# Reading a nanobody interface on an ArsR family regulator

The target was an ArsR family transcriptional regulator from Cupriavidus.

Target sequence: MADDDNQSDDSNRNEDADDDLDPVLGAILQTLWDHTRSVAAQPEAAAKDLSLARLSKRASVQMSVLRRMLTQLSEADLVVTAMEEDGRGTARLTEEGEALCGQLFGEGEEGQDNQTVH

Starting nanobody, numbered sequentially along its chain: QVQLVESGGGVVQPGRSLRLSCAASGFNSIPITMGWYRQAPGKQRELVARIAVLAGRINYADSVKGRFTISRDNSKNTMYLQMNSLKPEDTAVYYCAALTLSRSGYLSTHWGQGTQVTVSS

Co-folded model of the target and the binder:
């Protein structure tokens, strides 16, 4: 029996609704996005793939949680992961992952062009 | 709630074509990928074709490259699979699937009910 979402009165649902991304997922995606932008700024100097150790540290996410989330993101075609036999690994955003992060964290759409006042 | 409804399946002779459609509705979420999967009797479900909704990248299974084409009509929330040069090996139930990111941050995969494609003489 699907009570398709939205049949509840909208007014209750909209008020103060928290649309923010899950914090752990958000931290992982933000960190990968920051790395992607860093590589884009200096494409000849930086590795495209970010080590899982750096990702775990920068996102402040425990490695076991990180690996579970990366598996989900990889299944969703949002990241590419590579795992070494010694347990080390790397990750990067796919093109779809970059597009998603641009929607989630990007800024260029609103205030950029029409901000003539201060 | 996302609902996916496939249509266009049927029985055809080898070498002929079919076009599958997947009408999607109820998106309260960001669609991330959409695609077609198929499952033949006694076999595991396999990816046929996938399109990244945001970036536009398309991926095909090797077995269908050059014969099948996935496309999407942005204005209608409808995805298509054009299947040319059909072979008996393409016989399967074909499923439409969408991966979405909800407003609360969950990734969810949604499946249609499937449409039968049978290629036989």

All structures and binding outcomes here are computational predictions, and none came from an assay.

## The three CDRs and the surface around target L100 and D77

The first step placed I30->Y and R57->Y in the starting design, and predicted binding shifted unfavorably. In CDR1, I30 had rested against target L100, while R57 in CDR2 had no steady partner. The variant could not be placed reliably on the target, so its contacts were unknown. A tyrosine ring may have fitted poorly beside the leucine, but either mutation could have been responsible. The starting design remained the current lead.

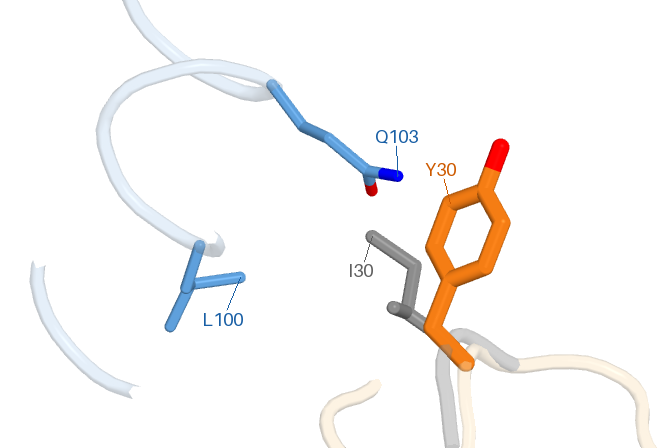
I30->Y near target L100 and Q103, with the old side chain in gray, the new one in orange and target residues in blue. Throughout, dashed lines are the polar contacts of just the one model drawn; some don't hold up in repeat predictions, and the text doesn't count them.

The pair T33->S and L101->P seemed to hurt predicted binding and was dropped. Binder T33 had only grazed target A76 and E96, whereas L101 in CDR3 had lain against target L100. No dependable binding geometry emerged. Proline restricts the backbone and offers less nonpolar surface than leucine, a plausible cost that was not separated from the effect of the serine.

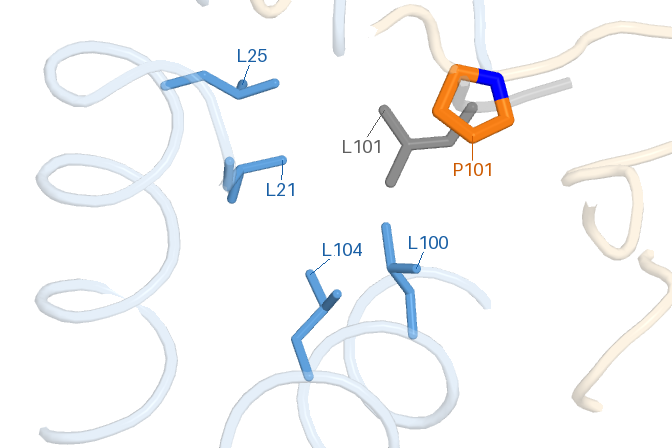
L101->P laid onto the earlier pose, beside target L21, L25, L100 and L104.

When it came to T33->K with R103->Y, predicted binding got better, and this variant became the current lead. Binder K33 reached target D77 and formed a salt bridge. In CDR3, R103 had only skimmed target D19 and D20, but Y103 settled against target L21 and made a backbone-to-backbone hydrogen bond with target D22.

The nanobody also shifted: its L107 gained contact with target A76, while its I32 and L101 drew back from target L100. Both mutations made new contacts, so this step alone could not divide the credit.

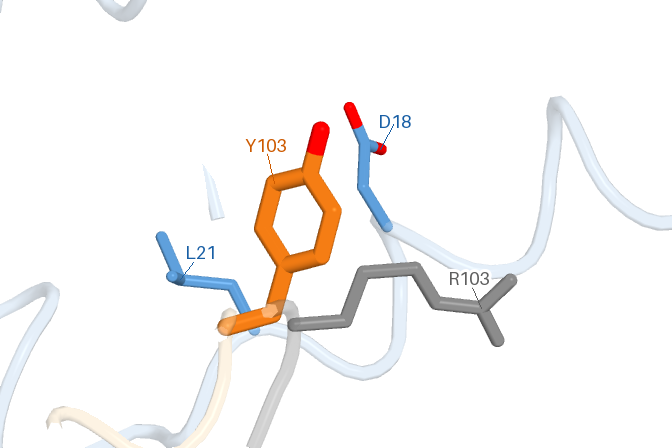
R103->Y near target D18 and L21, with the old binder laid onto the new pose.

K33->E and L101->I, when placed in the current lead, left predicted binding about where it was and were not kept. Binder E33 lost the salt bridge to target D77 and found no steady replacement. I101 brushed target L73, L78 and L100, much as the leucine had. Reversing a charge beside an aspartate would normally look costly, and the contacts did not explain why it was tolerated. The result hinted that the salt bridge was dispensable.

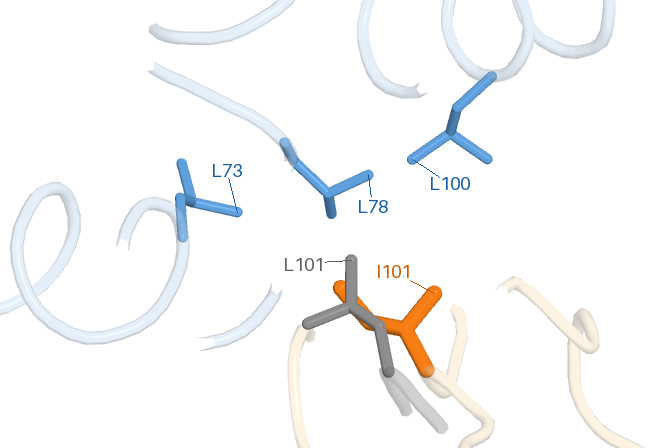
L101->I among target L73, L78 and L100.

The L54->K mutation appeared to weaken modelled binding and was set aside. In CDR2, L54 had covered target A99 and L100, a nonpolar patch on a helix. With lysine, the nanobody's placement became uncertain. Although acidic target E96 lay nearby, the position probably needed a hydrophobic side chain more than a complementary charge.

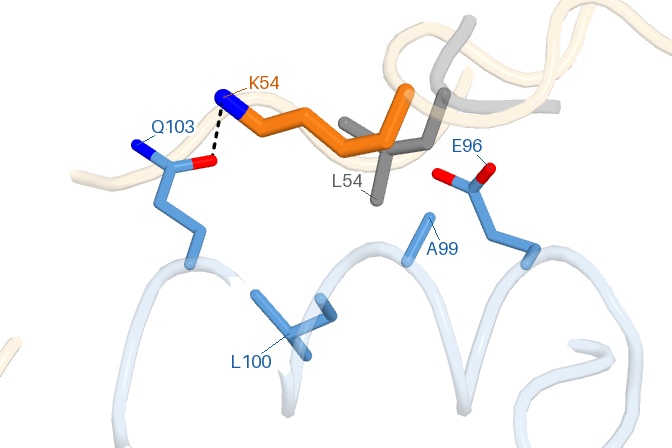
L54->K beside target E96, A99, L100 and Q103.

With I32->W, predicted binding got far worse, so the current lead kept its isoleucine. Binder I32 had nestled against target L78, and the tryptophan variant had no well-defined position on the target. Both side chains are hydrophobic, which pointed to size or shape as the likely problem.

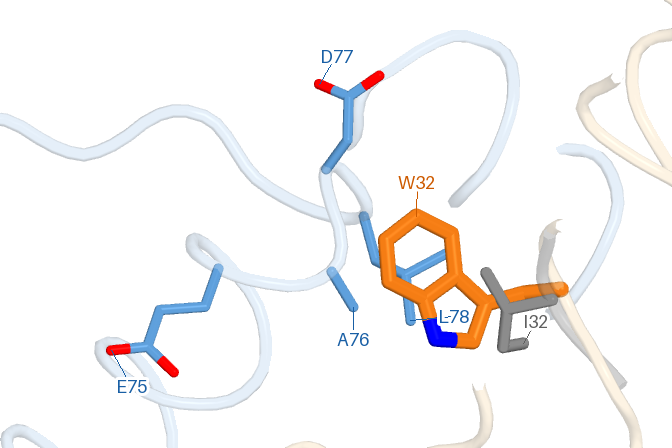
I32->W laid onto the earlier pose, near target E75, A76, D77 and L78.

## CDR3 near target D22 and Q72, and the loops beside it

Putting R57->W and G105->L into the current lead moved computed binding unfavorably, and neither was retained. By this point binder R57 formed a salt bridge with target E95, and the backbone of binder G105 hydrogen-bonded to target Q72. The new complex was too uncertain to read. Tryptophan could not supply the charge, and leucine may have crowded the loop where glycine had fitted.

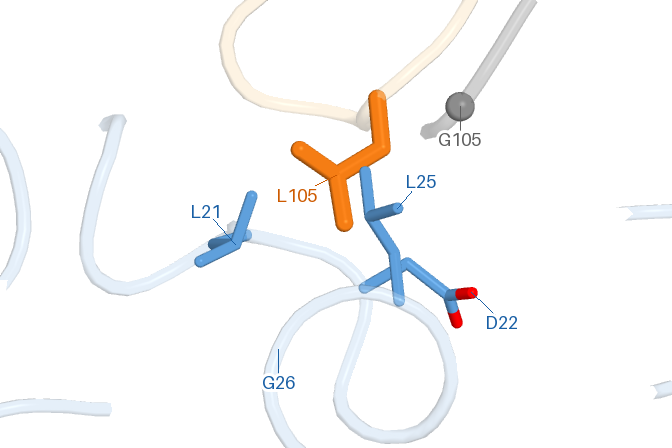
G105->L laid onto the earlier pose, near target L21, D22, L25 and G26.

The combination of I32->L and S102->G seemed to hurt in the prediction and was discarded. Binder I32 had met target L78, while S102 had only lightly touched target L25. The variant gave no trustworthy contacts. Leucine branches differently from isoleucine despite being the same size, and glycine loosens a loop, so either could have disturbed the fit.

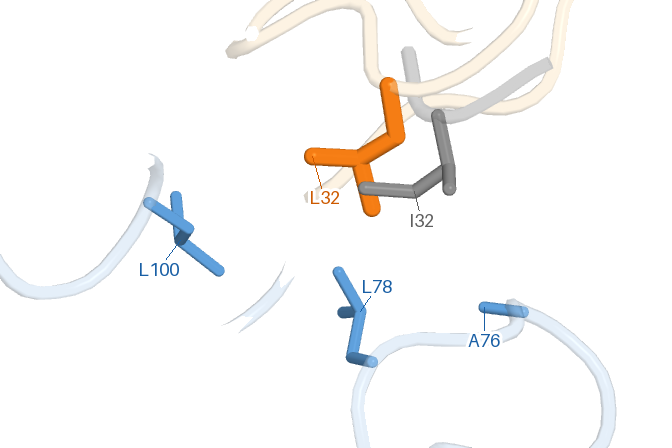
I32->L beside target A76, L78 and L100.

As for the reversion K33->T, predicted binding got worse, and lysine stayed. The mutation removed the side chain that had lain against target D77 and paired with its charge, leaving the binding geometry unresolved. Because binder Y103 was still present, this step isolated a contribution from K33. Since glutamate had been tolerated alongside L101->I, side-chain length or shape may have mattered more than charge.

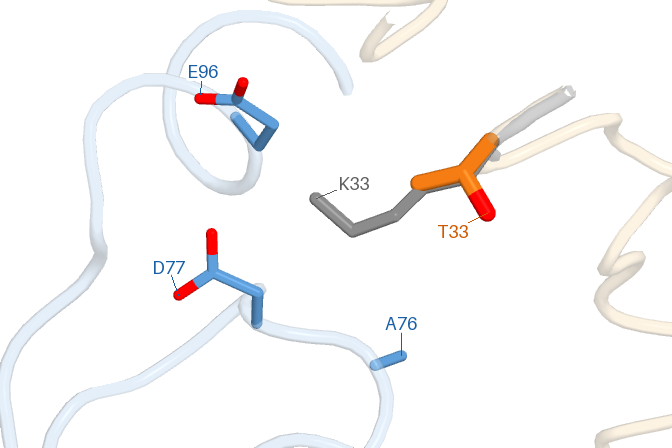
K33->T laid onto the earlier pose, near target A76, D77 and E96.

G105->L and Y106->E, introduced together, shifted predicted binding sharply for the worse and were rejected. Both binder positions had faced target Q72, G105 through a backbone hydrogen bond and Y106 through a glancing contact. No reliable arrangement was found for the variant. Leucine at 105 had now appeared in two unfavorable pairs, which raised suspicion without isolating its effect.

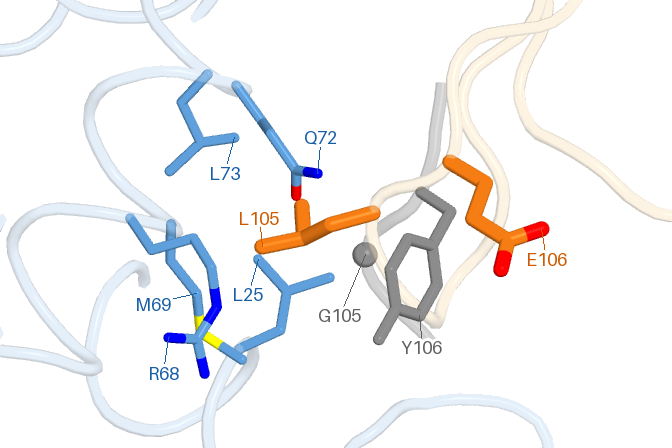
G105->L and Y106->E near target L25, R68, M69, Q72 and L73.

The Y103->W mutation appeared to reduce modelled binding, so tyrosine was retained. Binder Y103 had combined contact with target L21 and a main-chain hydrogen bond to target D22. Tryptophan could in principle have done both, but where this variant sat was unclear. Its larger ring may not have fitted with the two backbones aligned.

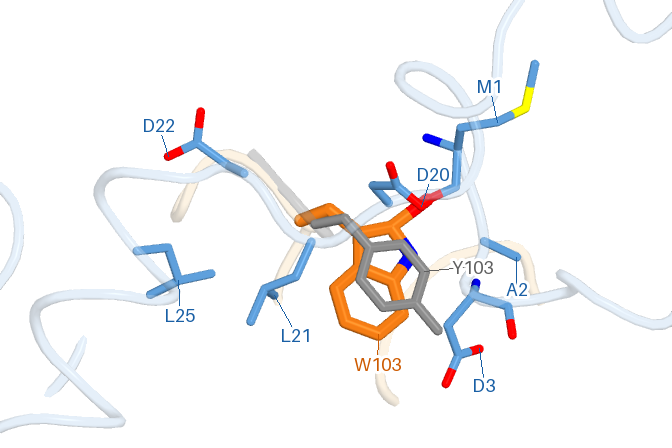
Y103->W with target D20, L21, D22 and L25 among the residues drawn.

For A52->K with S104->G, predicted binding declined, and the current lead was unchanged. The small binder A52 had sat against target E96, and S104 had made only faint contact with target D22 and M69. A lysine might have been expected to pair with the glutamate, but the model was too uncertain to support that. It may have lacked room, or the added glycine may have made CDR3 too flexible.

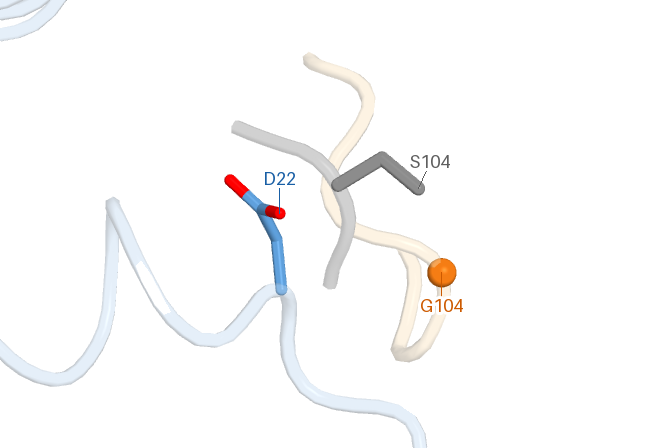
S104->G laid onto the earlier pose, beside target D22.

L99->F and G105->K, when placed in the current lead, caused a large unfavorable shift in predicted binding and were dropped. Binder L99 had leaned on target A76, and G105 had bonded through its backbone to target Q72. Neither new residue could be located with confidence. Both added bulk where the proteins already met, making crowding a reasonable guess.

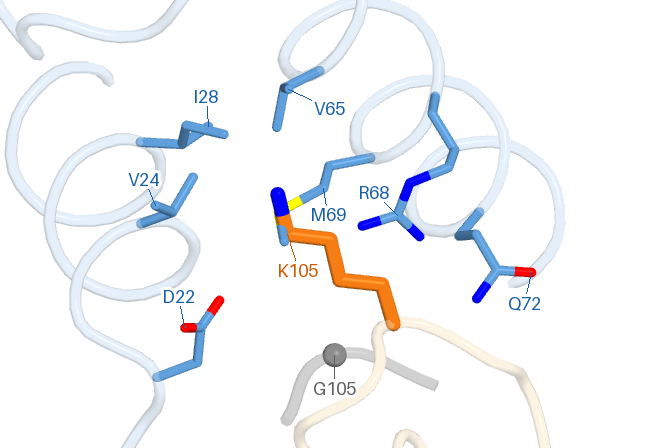
G105->K laid onto the earlier pose, near target residues including D22, R68, M69 and Q72.

The milder pair G105->A and Y106->H also seemed to hurt computed binding and was not adopted. The complex was poorly defined, so the fate of the contacts with target Q72 was unknown. Alanine adds only a methyl group, yet it disfavors some backbone shapes open to glycine. A need for glycine at binder position 105 would fit every replacement tried, although each came with a second mutation.

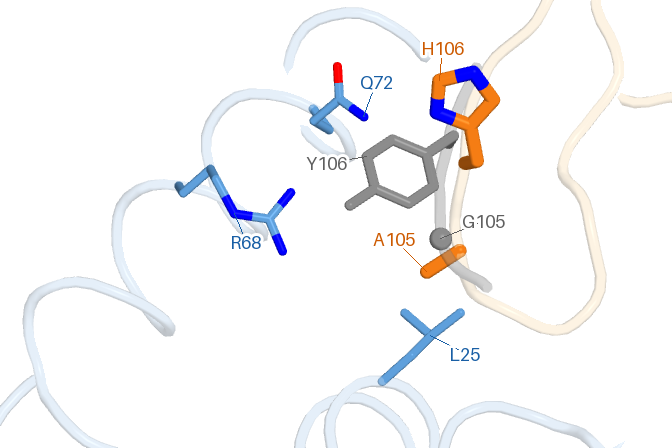
G105->A and Y106->H laid onto the earlier pose, near target L25, R68 and Q72.

## Along target Q72 to D77 and the helix carrying E96

When it came to K33->L, predicted binding improved, and the variant became the current lead. Binder L33 gave up the salt bridge but lay against both target A76 and D77, while I32 gained contact with target E96. As the only mutation, leucine earned the credit. Its nonpolar surface probably suited the target's alanine and the carbon portion of the aspartate, without the cost of partly burying a charge.

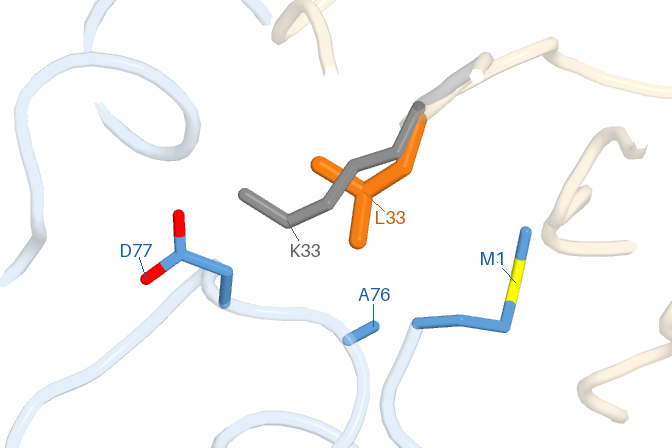
K33->L near target A76 and D77, with the old binder laid onto the new pose.

Adding L54->N and L99->I to this lead made predicted binding far less favorable, and both leucines stayed. Binder L54 had spanned target E96, A99 and L100, with a backbone hydrogen bond to E96, and binder L99 had met target A76. The variant found no convincing placement. As with lysine earlier, a polar residue at 54 probably matched the nonpolar patch poorly, though the altered branching at 99 could also have contributed.

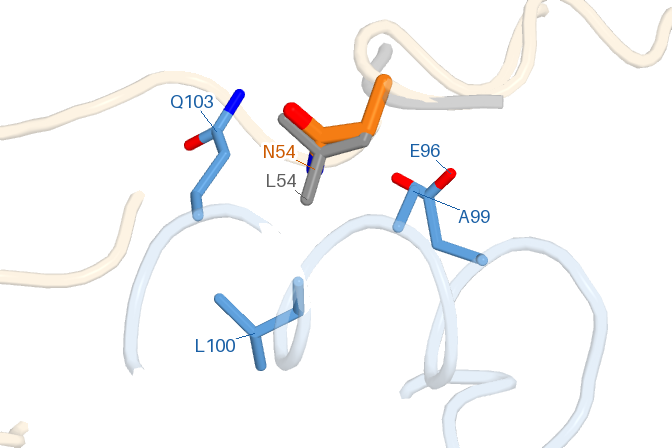
L54->N laid onto the earlier pose, beside target E96, A99, L100 and Q103.

A52->F with Y103->R seemed to hurt greatly in the prediction, and the pair was discarded. It put a large ring where binder A52 had fitted against target E96, and removed the ring that had rested on target L21. The resulting contacts could not be established. Crowding at the first site and lost packing at the second were both plausible.

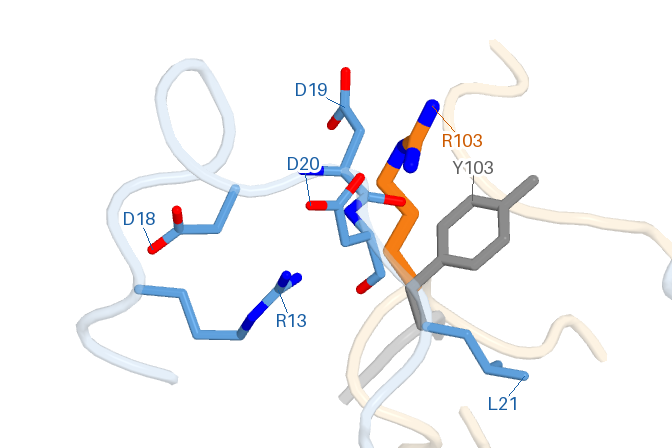
Y103->R laid onto the earlier pose, near target R13, D18, D19, D20 and L21.

With N28->S and L107->N, predicted binding got far better, and both were carried into the current lead. Binder position 28 had no steady target contact before or after. L107 had lain against target Q72 and A76, whereas N107 formed hydrogen bonds with target Q72 and E75, involving the backbones of both proteins as well as side chains.

The pose shifted too, bringing binder L101 against target L73 and binder Y103 against target D20. Asparagine can both donate and accept hydrogen bonds, which suits a helix face bearing glutamine and glutamate. That made N107 the likelier cause, although it was never tested apart from S28.

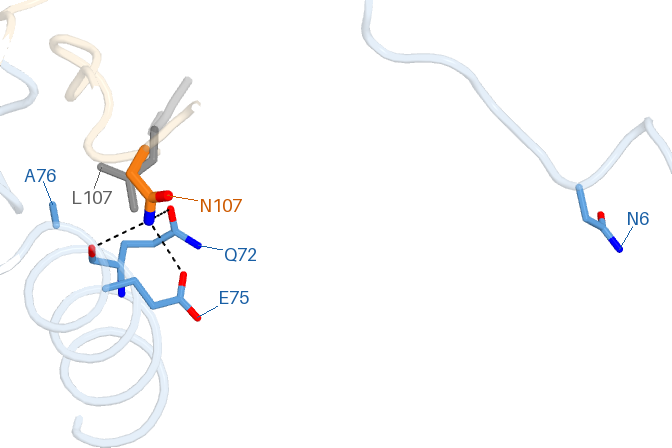
L107->N near target N6, Q72, E75 and A76.

A52->G and A55->I, when placed in the current lead, shifted predicted binding strongly for the worse and were not kept. Binder G52 retained only a trace of alanine's contact with target E96. I55 preserved the contact with target E95 and the backbone hydrogen bond to E96, and added packing against target E96 and A99.

The nanobody moved, so that its L33 met target A76, its R50 met target D77, and its G56 backbone bonded to target E96. In exchange, binder I30 lost target L100, while I32 lost its contact and V53 its backbone hydrogen bond with target E96. The new contacts apparently did not compensate for disturbing the way CDR1 and CDR2 sat on this helix.

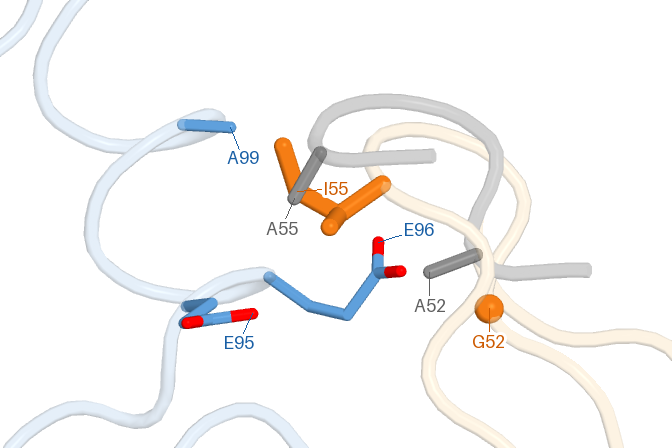
A55->I and A52->G beside target E95, E96 and A99.

## The whole interface

The best design overall carried N28->S, T33->L, R103->Y and L107->N. Its predicted binding was far better than that of the start, and its interface was modelled with confidence.

Final sequence: QVQLVESGGGVVQPGRSLRLSCAASGFSSIPILMGWYRQAPGKQRELVARIAVLAGRINYADSVKGRFTISRDNSKNTMYLQMNSLKPEDTAVYYCAALTLSYSGYNSTHWGQGTQVTVSS

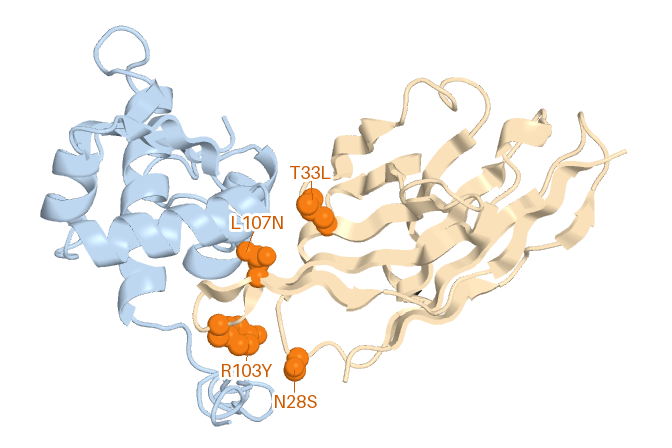
The final complex, with the target in pale blue, the binder in pale orange and side chains that differ from the start as orange spheres.

Along the target helix from E95 to L100, the predictions favored a close-fitting CDR2: small alanines at binder positions 52 and 55, hydrophobic L54 over target A99 and L100, and backbone hydrogen bonds from binder residues 53 to 55 to target E96. Binder R57 added a salt bridge to target E95. In CDR1, they favored medium-sized aliphatic side chains, with I30 on target L100, I32 on target L78 and E96, and L33 on target D77.

In CDR3, the favored design set L99 and L101 against target A76 and L73, respectively. Its Y103 lay along target D20 to D22, its Y106 met target Q72, and its polar N107 hydrogen-bonded to target Q72 and E75.

Single mutations argued against tryptophan at binder positions 32 and 103, threonine at 33 and lysine at 54. Paired mutations suggested, less directly, keeping binder A52, L99 and G105 as they were. Although this target surface was rich in acidic residues, the predictions favored well-fitting side chains and well-placed hydrogen bonds over simply adding positive charge or bulk.